Fitting a nanobody to Cas2, swap by swap

The target is the bacterial CRISPR-associated endoribonuclease Cas2, a protein that helps store fragments of invading DNA as immune memory.

Target sequence: MFVLVCFDIVDDKDRRQAVKIIEDYGYRVQKSVFECSGISEEQYLKMKTRLEGCIDNIFDTVRYYRMCKNCIQKMEYSGIGNPPLIKAFRIV

The starting binder is a 116-residue nanobody: QVQLQESGGGLVQAGGSLRLSCAASGNTSNIGAMGWYRQAPGKEREFVAGIIGTITDFADSVKGRFTISRDNAKNTVYLQMNSLKPEDTAVYYCAAKDAITGDMYWGQGTQVTVSS

The predicted pose of the binder on its target:
Amino acid sequence: MFVLVCFDIVDDKDRRQAVKIIEDYGYRVQKSVFECSGISEEQYLKMKTRLEGCIDNIFDTVRYYRMCKNCIQKMEYSGIGNPPLIKAFRIV
Amino acid sequence: QVQLQESGGGLVQAGGSLRLSCAASGNTSNIGAMGWYRQAPGKEREFVAGIIGTITDFADSVKGRFTISRDNAKNTVYLQMNSLKPEDTAVYYCAAKDAITGDMYWGQGTQVTVSS
């Protein structure tokens, strides 16, 4: 599956831990935005459980957008950077 | 604009109790979450406790020892700290979050010192 993960985390320590967790499943595409492609349902649930362990439920938030392949293929971007990485799945 | 003012910090012996207060003033109509963070010398700031509506959350290190409450009419949040340990020694910062913009507001901090 493909999951776009976005967060708003107050503490720098918790934010760094969240980044390390999410990077086991995907790639950072903006400061607080990650693209997790080619992950299983089990990997997705494990990532969510690990993230819930490092955020508070009052000030911190994490959003998970599960996206279909056709929607991802239509993704566009603006700016000077590299194009968004679009993959059908991760081989690793 | 929101201003936060903490009070109730001080020196206390281990096993003792303190009650912190934080009053919000200014444009408070959109304040959703309120709570407390702390920073010990040489350490990074960490979450302690928070409240939004009737929902509360606590850092694992303070669960069962601290309680949090809010008086919405006074825009004031309270942290009751019981069974204090030397490890609770820190500057305690009040925090509030605008429910519309997500902007965070911080108090200037109040020192809590727990002697052994």
């Amino acid at each position: 599956m493909f999951v776009l993960v976005c967060f708003d985390i107050v503490d720098d320590k918790d934010r760094r831990q969240a980044v390390k967790i999410i990077e086991d499943y995907g790639y950072r595409v903006q400061k607080s935005v990650f693209e997790c492609s080619g992950i299983s349902e089990e990997q997705y649930l494990k990532m969510k459980t690990r993230l819930e362990g490092c955020i508070d439920n009052i000030f911190d938030t994490v959003r998970y957008y599960r996206m279909c392949k056709n929607c991802i293929q239509k993704m566009e971007y603006s700016g000077i950077g590299n194009p968004p990485l679009i993959k059908a799945f991760r081989i690793v | 604009q929101v201003q936060l003012q903490e009070s109730g910090g001080g020196l206390v012996q281990a096993g003792g109790s303190l009650r912190l207060s934080c009053a919000a003033s200014g444009n408070t109509s959109n304040i959703g979450a309120m709570g407390w963070y702390r920073q010990a010398p040489g350490k990074e700031r960490e979450f302690v406790a928070g409240i939004i509506g009737t929902i509360t959350d606590f850092a694992d290190s303070v669960k069962g020892r601290f309680t949090i409450s809010r008086d919405n009419a006074k825009n004031t949040v309270y942290l009751q700290m019981n069974s204090l340990k030397p490890e609770d020694t820190a500057v305690y910062y009040c925090a509030a979050k605008d429910a519309i913009t997500g902007d965070m507001y911080w108090g200037q901090g109040t020192q809590v010192t727990v002697s052994s």

The site on Cas2 comprises Asp8 on a strand, Val10 and Asp11 in a loop, Asp12, Lys13 and Arg16 on a helix, and a second loop of Asp56, Asn57, Ile58 and Phe59. The nanobody meets it with framework residues as well as its variable loops, CDR1, CDR2 and CDR3. Numbering is sequential along each chain and follows no antibody scheme.

All structures and binding effects here are computed, and none is measured in an experiment. Each variant is made from the running best, initially the starting design, and compared with it. Swaps always refer to the binder.

What does G50Y do? The binder's Gly50, in CDR2, just grazes the target's Ile58 and Phe59.

Result: Computed binding goes down sharply, and the variant has no reliable placement on the target. Glycine has no side chain, so a likely explanation is that it leaves room for the target loop that a tyrosine ring takes away.

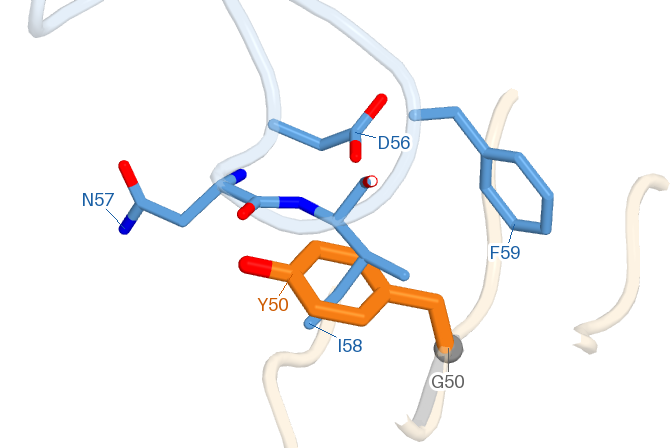
G50Y laid onto the earlier pose near target residues Asp56 to Phe59, with the old residue gray, the new one orange and the target's blue. In every panel, a dashed line is a polar contact in that particular model; the discussion ignores those that don't recur across predictions.

How does G35Y fare? Gly35, in the binder's CDR1, makes faint contact with the target's Phe59.

Result: The variant comes out far behind in the prediction, with its binding position uncertain. Aromatic rings can stack well, but this one may compete with Phe59 for the same space.

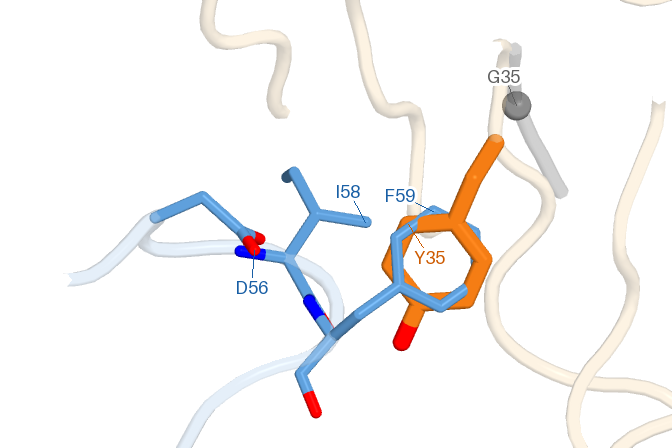
G35Y overlaid on the earlier pose, beside the target's Asp56, Ile58 and Phe59.

What about I31L? The binder's Ile31, also in CDR1, has no lasting contact with Cas2.

Result: Predicted affinity is essentially unchanged, and the starting design stays. Leucine makes no lasting contact either, so trading one greasy side chain for its isomer probably matters little here.

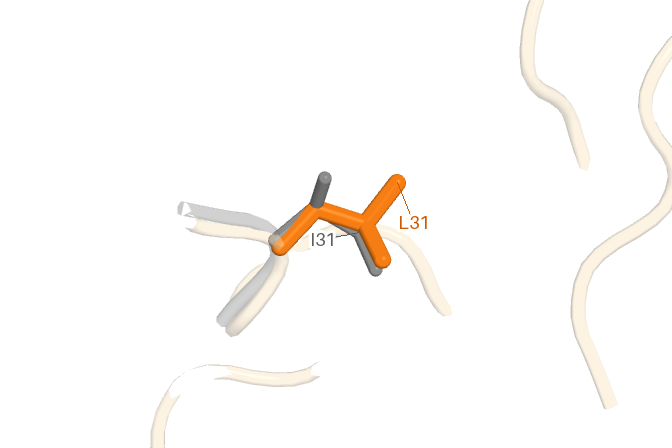
I31L, with no target residue near enough to draw.

What happens with G50S and A96I together? The binder's Gly50 skims the target's Ile58 and Phe59, while Ala96 in CDR3 brushes Phe59.

Result: Predicted affinity decreases steeply, and no dependable complex emerges. Both swaps add bulk near Phe59, so either could be crowding it.

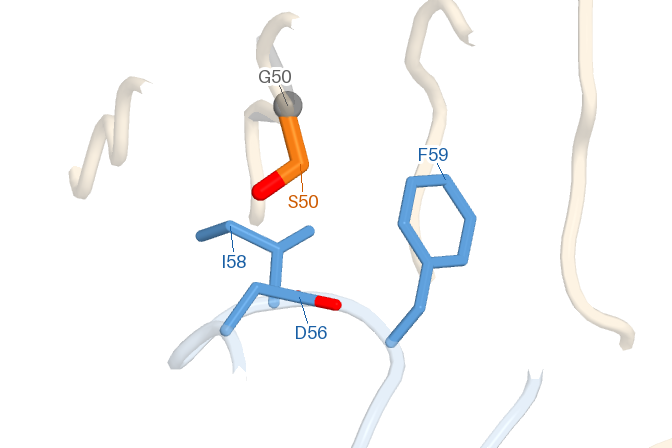
G50S set on the earlier pose, with the target's Asp56, Ile58 and Phe59.

And G50D by itself? It puts an acid in place of the binder glycine that lightly touches the target's Ile58 and Phe59.

Result: This variant falls far behind in the prediction and has no trustworthy pose. A charge is a poor partner for hydrophobic neighbors, but since uncharged tyrosine fares similarly, lack of room is the simpler inference.

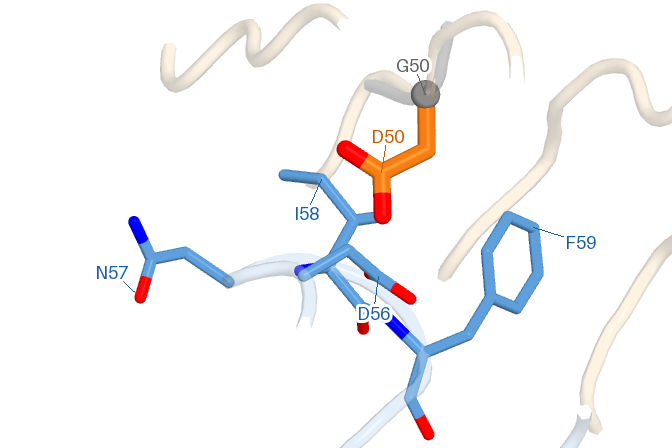
G50D superimposed on the earlier pose, near the target's Asp56, Asn57, Ile58 and Phe59.

What is the effect of M104W? Met104, in the binder's CDR3, rests against the target's Val10 and Phe59.

Result: Computed binding goes down a long way, leaving the arrangement of the complex in doubt. Methionine can bend to fit between hydrophobic groups, which the broad, rigid ring of tryptophan probably cannot do.

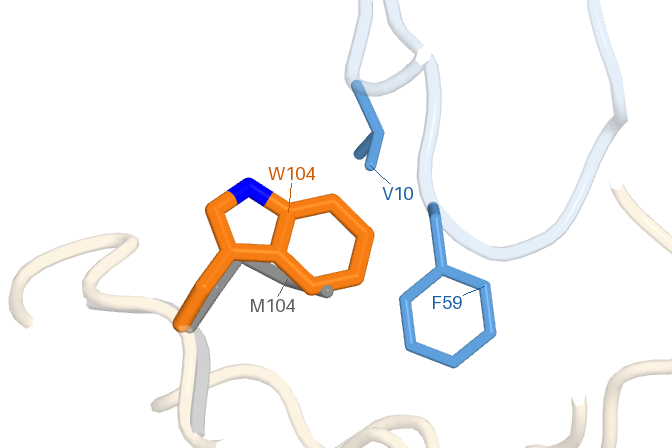
M104W placed on the earlier pose, next to the target's Val10 and Phe59.

How do I51V and A99S fare as a pair? The binder's Ile51, in CDR2, grazes the target's Ile58, and Ala99 in CDR3 has no consistent contact.

Result: Predicted affinity increases, and this variant becomes the running best, carrying both swaps forward. Val51 still only grazes Ile58, and Ser99 finds no regular partner. The contacts do not explain the gain, and neither swap can be credited alone.

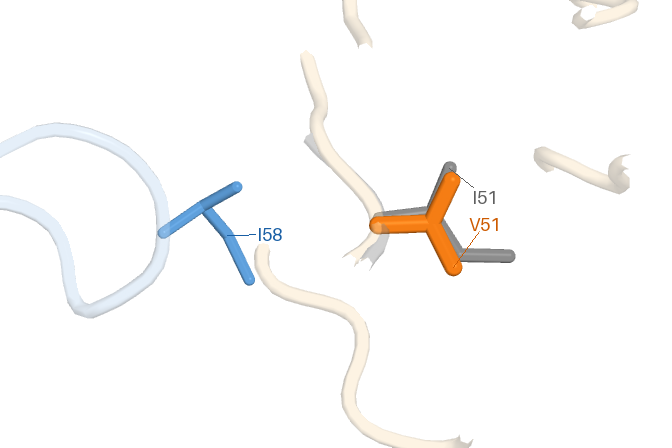
I51V beside the target's Ile58.

What comes of combining G35L with D57Y? The binder's Gly35 lies at the edge of the target's Phe59. Its Asp57, in CDR2, hydrogen-bonds to the side chain and backbone of the target's Asn57 and leans on Asn57 and Ile58, though it also sits near the like-charged Asp56.

Result: The pair comes out far behind in the prediction, with no convincing pose. Leucine could crowd Phe59 and tyrosine could disrupt the hydrogen bonds, but this variant cannot separate the two effects.

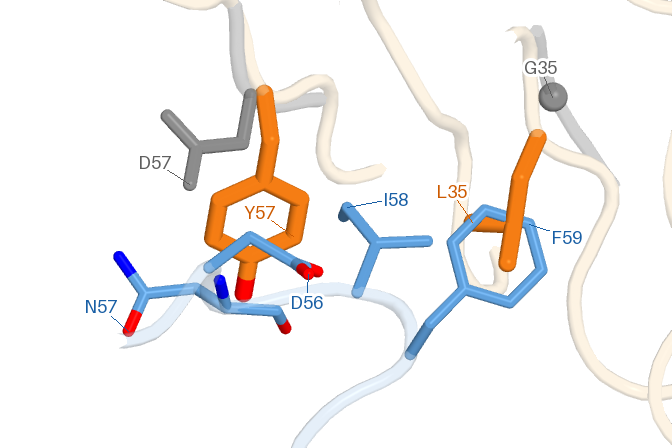
D57Y and G35L laid onto the earlier pose, with target residues Asp56 to Phe59.

What does I55L change? The binder's Ile55, in CDR2, makes only glancing contact with the target's Ile58.

Result: Computed binding holds about level, and the swap is not kept. Leucine does settle against Ile58, perhaps because it branches farther from the backbone, but a fuller contact need not bring a predicted gain.

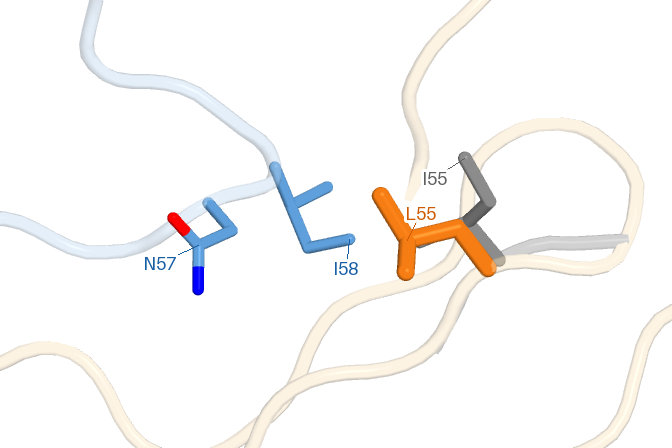
I55L near the target's Asn57 and Ile58.

What about G35M with A96W? The binder's Gly35 and Ala96 each brush the target's Phe59.

Result: There is a large decrease in predicted affinity, and the binder cannot be placed reliably. Both replacements are much bigger than the originals, so overfilling the space around Phe59 is plausible, though either could be responsible.

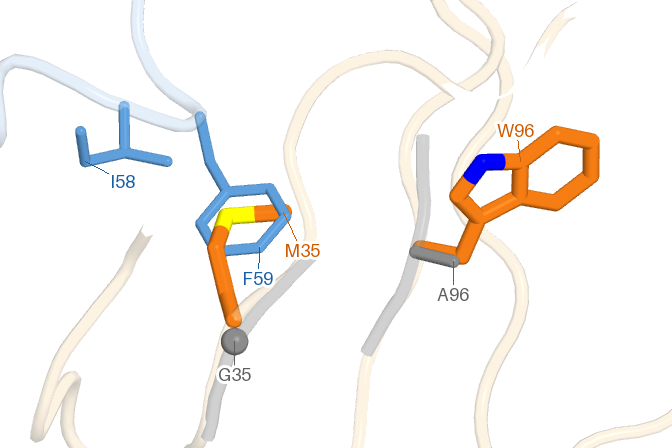
G35M and A96W overlaid on the earlier pose, by the target's Ile58 and Phe59.

How does the binder respond to G50A and I55V? Its Gly50 skims the target's Ile58 and Phe59, and its Ile55 skims Ile58.

Result: Computed binding goes down heavily, and the pose is unresolved. The valine may contribute, but every variant that replaces Gly50 has fared this way. That suggests even a methyl group is too much there, or that the backbone needs glycine's flexibility.

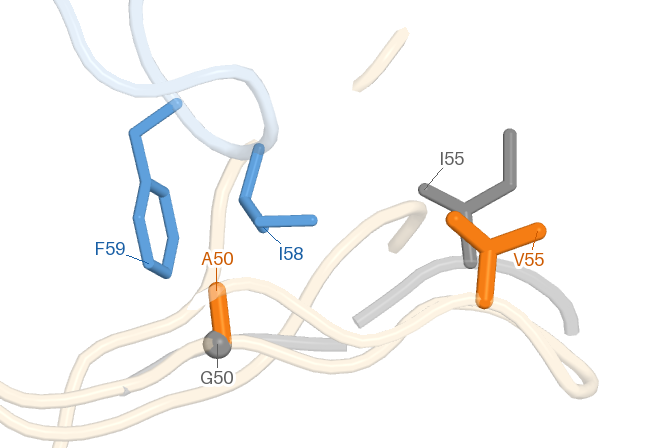
I55V and G50A set on the earlier pose, with the target's Ile58 and Phe59.

What does D57Y do alone? The binder's Asp57 hydrogen-bonds to the target's Asn57, touches Ile58 and lies close to the negative Asp56.

Result: It comes out behind in the prediction. Tyr57 lies against the target's Asp56 and Ile58 but gives up the bonds to Asn57, which may be part of the cost. The binder's Ile52 also loses its contact with Ile58. A new hydrogen bond from binder Tyr37 to target Asp56, and relief of a like-charge pairing between binder Glu44 and target Asp12, apparently do not compensate. The drop is smaller than with G35L included, which points to a separate penalty for that leucine.

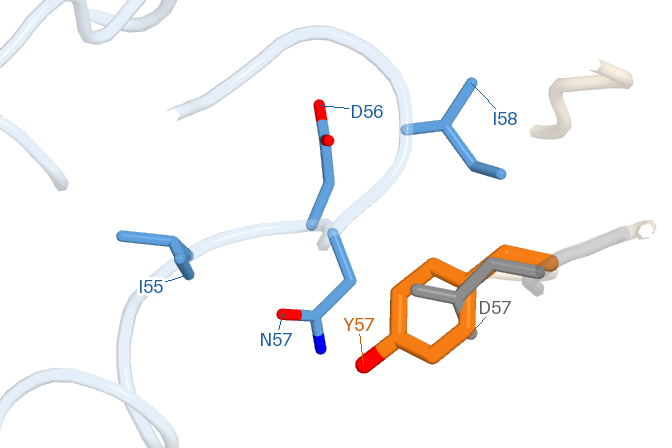
D57Y among the target's Ile55, Asp56, Asn57 and Ile58.

What happens when I55L accompanies D57K? The binder's Ile55 grazes the target's Ile58, and its Asp57 bonds to Asn57 while sitting near the target's acidic Asp56.

Result: Predicted affinity decreases. Leu55 rests on Ile58, while Lys57 contacts Asp56 and Ile58 and hydrogen-bonds to the backbone of the target's Ile55. Lysine forms no salt bridge with Asp56, the bonds to Asn57 disappear, and the binder's Arg45 loses its salt bridge to the target's Asp11. Since I55L alone is neutral, lysine is the likelier cause.

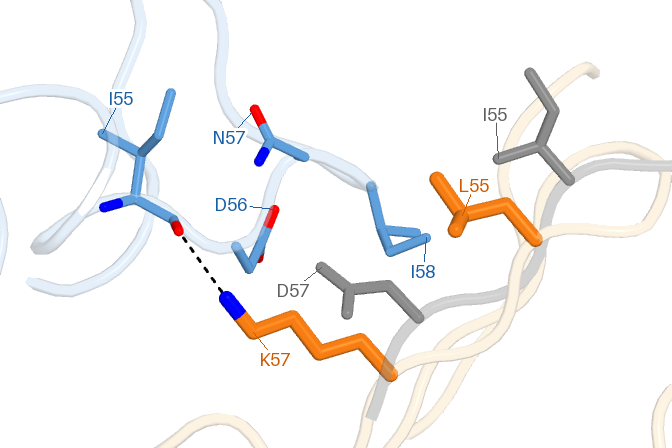
D57K and I55L, with target residues Ile55 to Ile58.

How does G102L fare? Gly102, in the binder's CDR3, is just within reach of the target's Asp8.

Result: Computed binding goes up, and Leu102 joins the running best. It has no persistent contact with the target, so the interface offers no direct explanation. One possibility is that replacing a flexible glycine steadies CDR3.

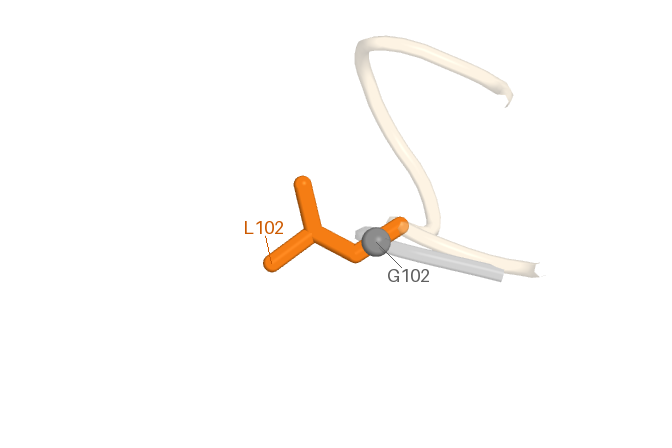
G102L, with no target residue close enough to show.

What follows from T56I with D57E? The binder's Thr56, in CDR2, lightly touches the target's Ile58, next to the binder's Asp57 and its hydrogen bonds to the target's Asn57.

Result: The variant comes out behind in the prediction. Ile56 still only brushes Ile58, while Glu57 keeps both kinds of bond to Asn57 and lies against the target's Asp56, Asn57 and Ile58. The binder even adds a hydrogen bond from Tyr37 to the target's Asp56, and packing from Arg45 to Asp11 and from Phe47 to Ile58. These contacts do not account for the decline. Aspartate's shorter reach may fit better, or the isoleucine may be at fault.

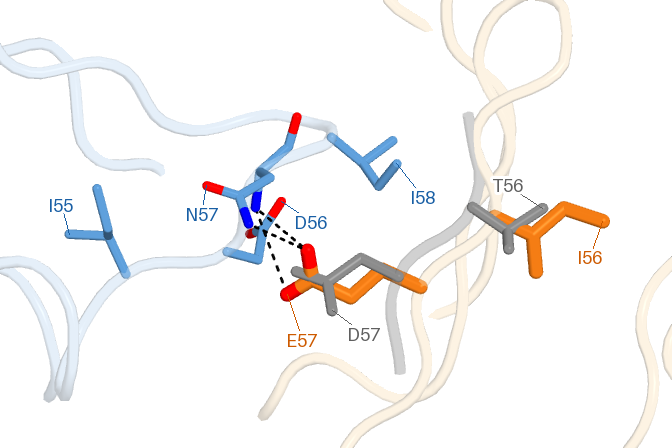
D57E and T56I near the target's Ile55, Asp56, Asn57 and Ile58.

What do A33W and A95L do together? The binder's Ala33 in CDR1 and Ala95 in CDR3 both sit against the target's Phe59.

Result: Predicted affinity decreases greatly, and no credible pose is found. With methyl groups already reaching the ring, larger side chains probably push it away, although the effect of each swap is unknown.

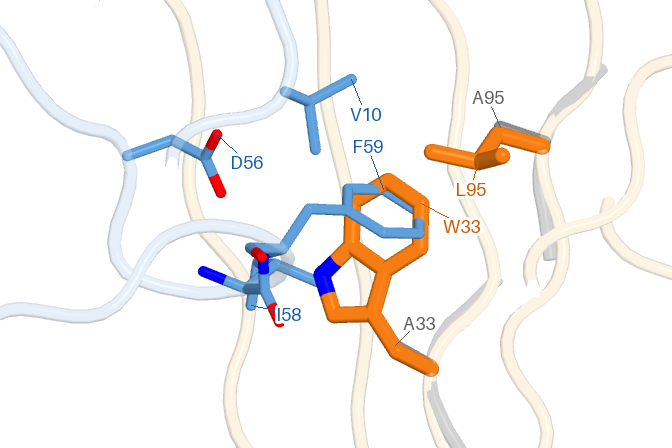
A33W and A95L placed on the earlier pose, with the target's Val10, Asp56, Ile58 and Phe59.

What is the effect of S29F? Ser29, in the binder's CDR1, makes no sustained contact with Cas2.

Result: The variant comes out ahead in the prediction and becomes the running best. Phe29 makes no sustained contact either, so any benefit is presumably indirect, perhaps through the shape of CDR1.

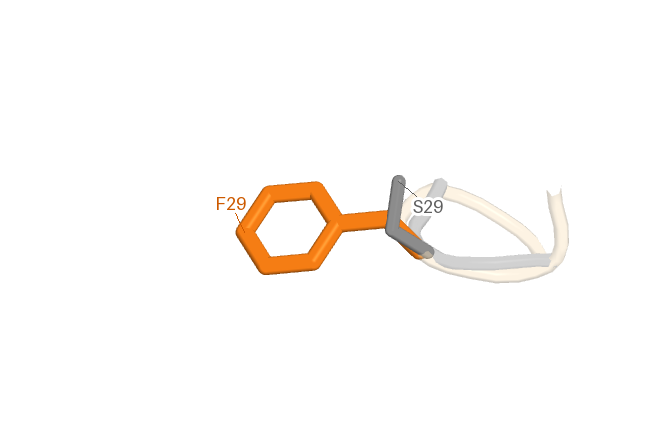
S29F, with no target residue in drawing range.

The best design overall carries S29F, I51V, A99S and G102L: QVQLQESGGGLVQAGGSLRLSCAASGNTFNIGAMGWYRQAPGKEREFVAGVIGTITDFADSVKGRFTISRDNAKNTVYLQMNSLKPEDTAVYYCAAKDSITLDMYWGQGTQVTVSS

It comes out far ahead of the start in the prediction, with moderate confidence in the modelled interface. Its main contacts are all inherited from the starting design, and none of the retained swaps adds a steady one.

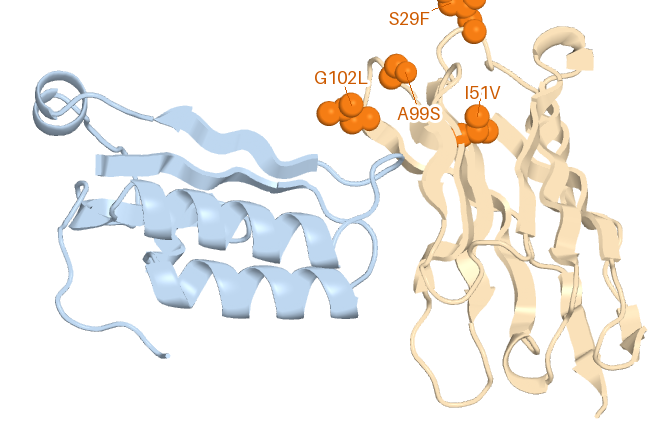
The whole final complex, with Cas2 pale blue, the binder pale orange and the side chains changed from the start as orange spheres.

So what does Cas2 want from a binder? The predictions favor a close hydrophobic fit around its Phe59 and Val10. The binder's Ala33, Ala95 and Phe47 meet Phe59, Tyr37 and Met104 meet both residues, and Trp106 meets Val10. Positions 35 and 50 do best as glycine, and 104 prefers flexible methionine to tryptophan. Small side chains also look safest at 33, 95 and 96, though these are only changed in paired swaps.

Around that center, the modelled complex pairs opposite charges: binder Lys97 with target Asp8, Arg45 with Asp11, and Glu44 with Arg16. Lys97 also hydrogen-bonds to the backbone of Phe59, and Phe47 makes a backbone hydrogen bond to Asp11. These binder residues are never swapped, so their value is inferred from the structure. At binder position 57, the predictions favor a short aspartate bonding to the target's Asn57, despite the like charge nearby.

Above all, the predictions favor avoiding extra bulk around Phe59, where a faint contact need not mean spare room. The computed gains come instead from loop positions at the rim of the interface or away from it.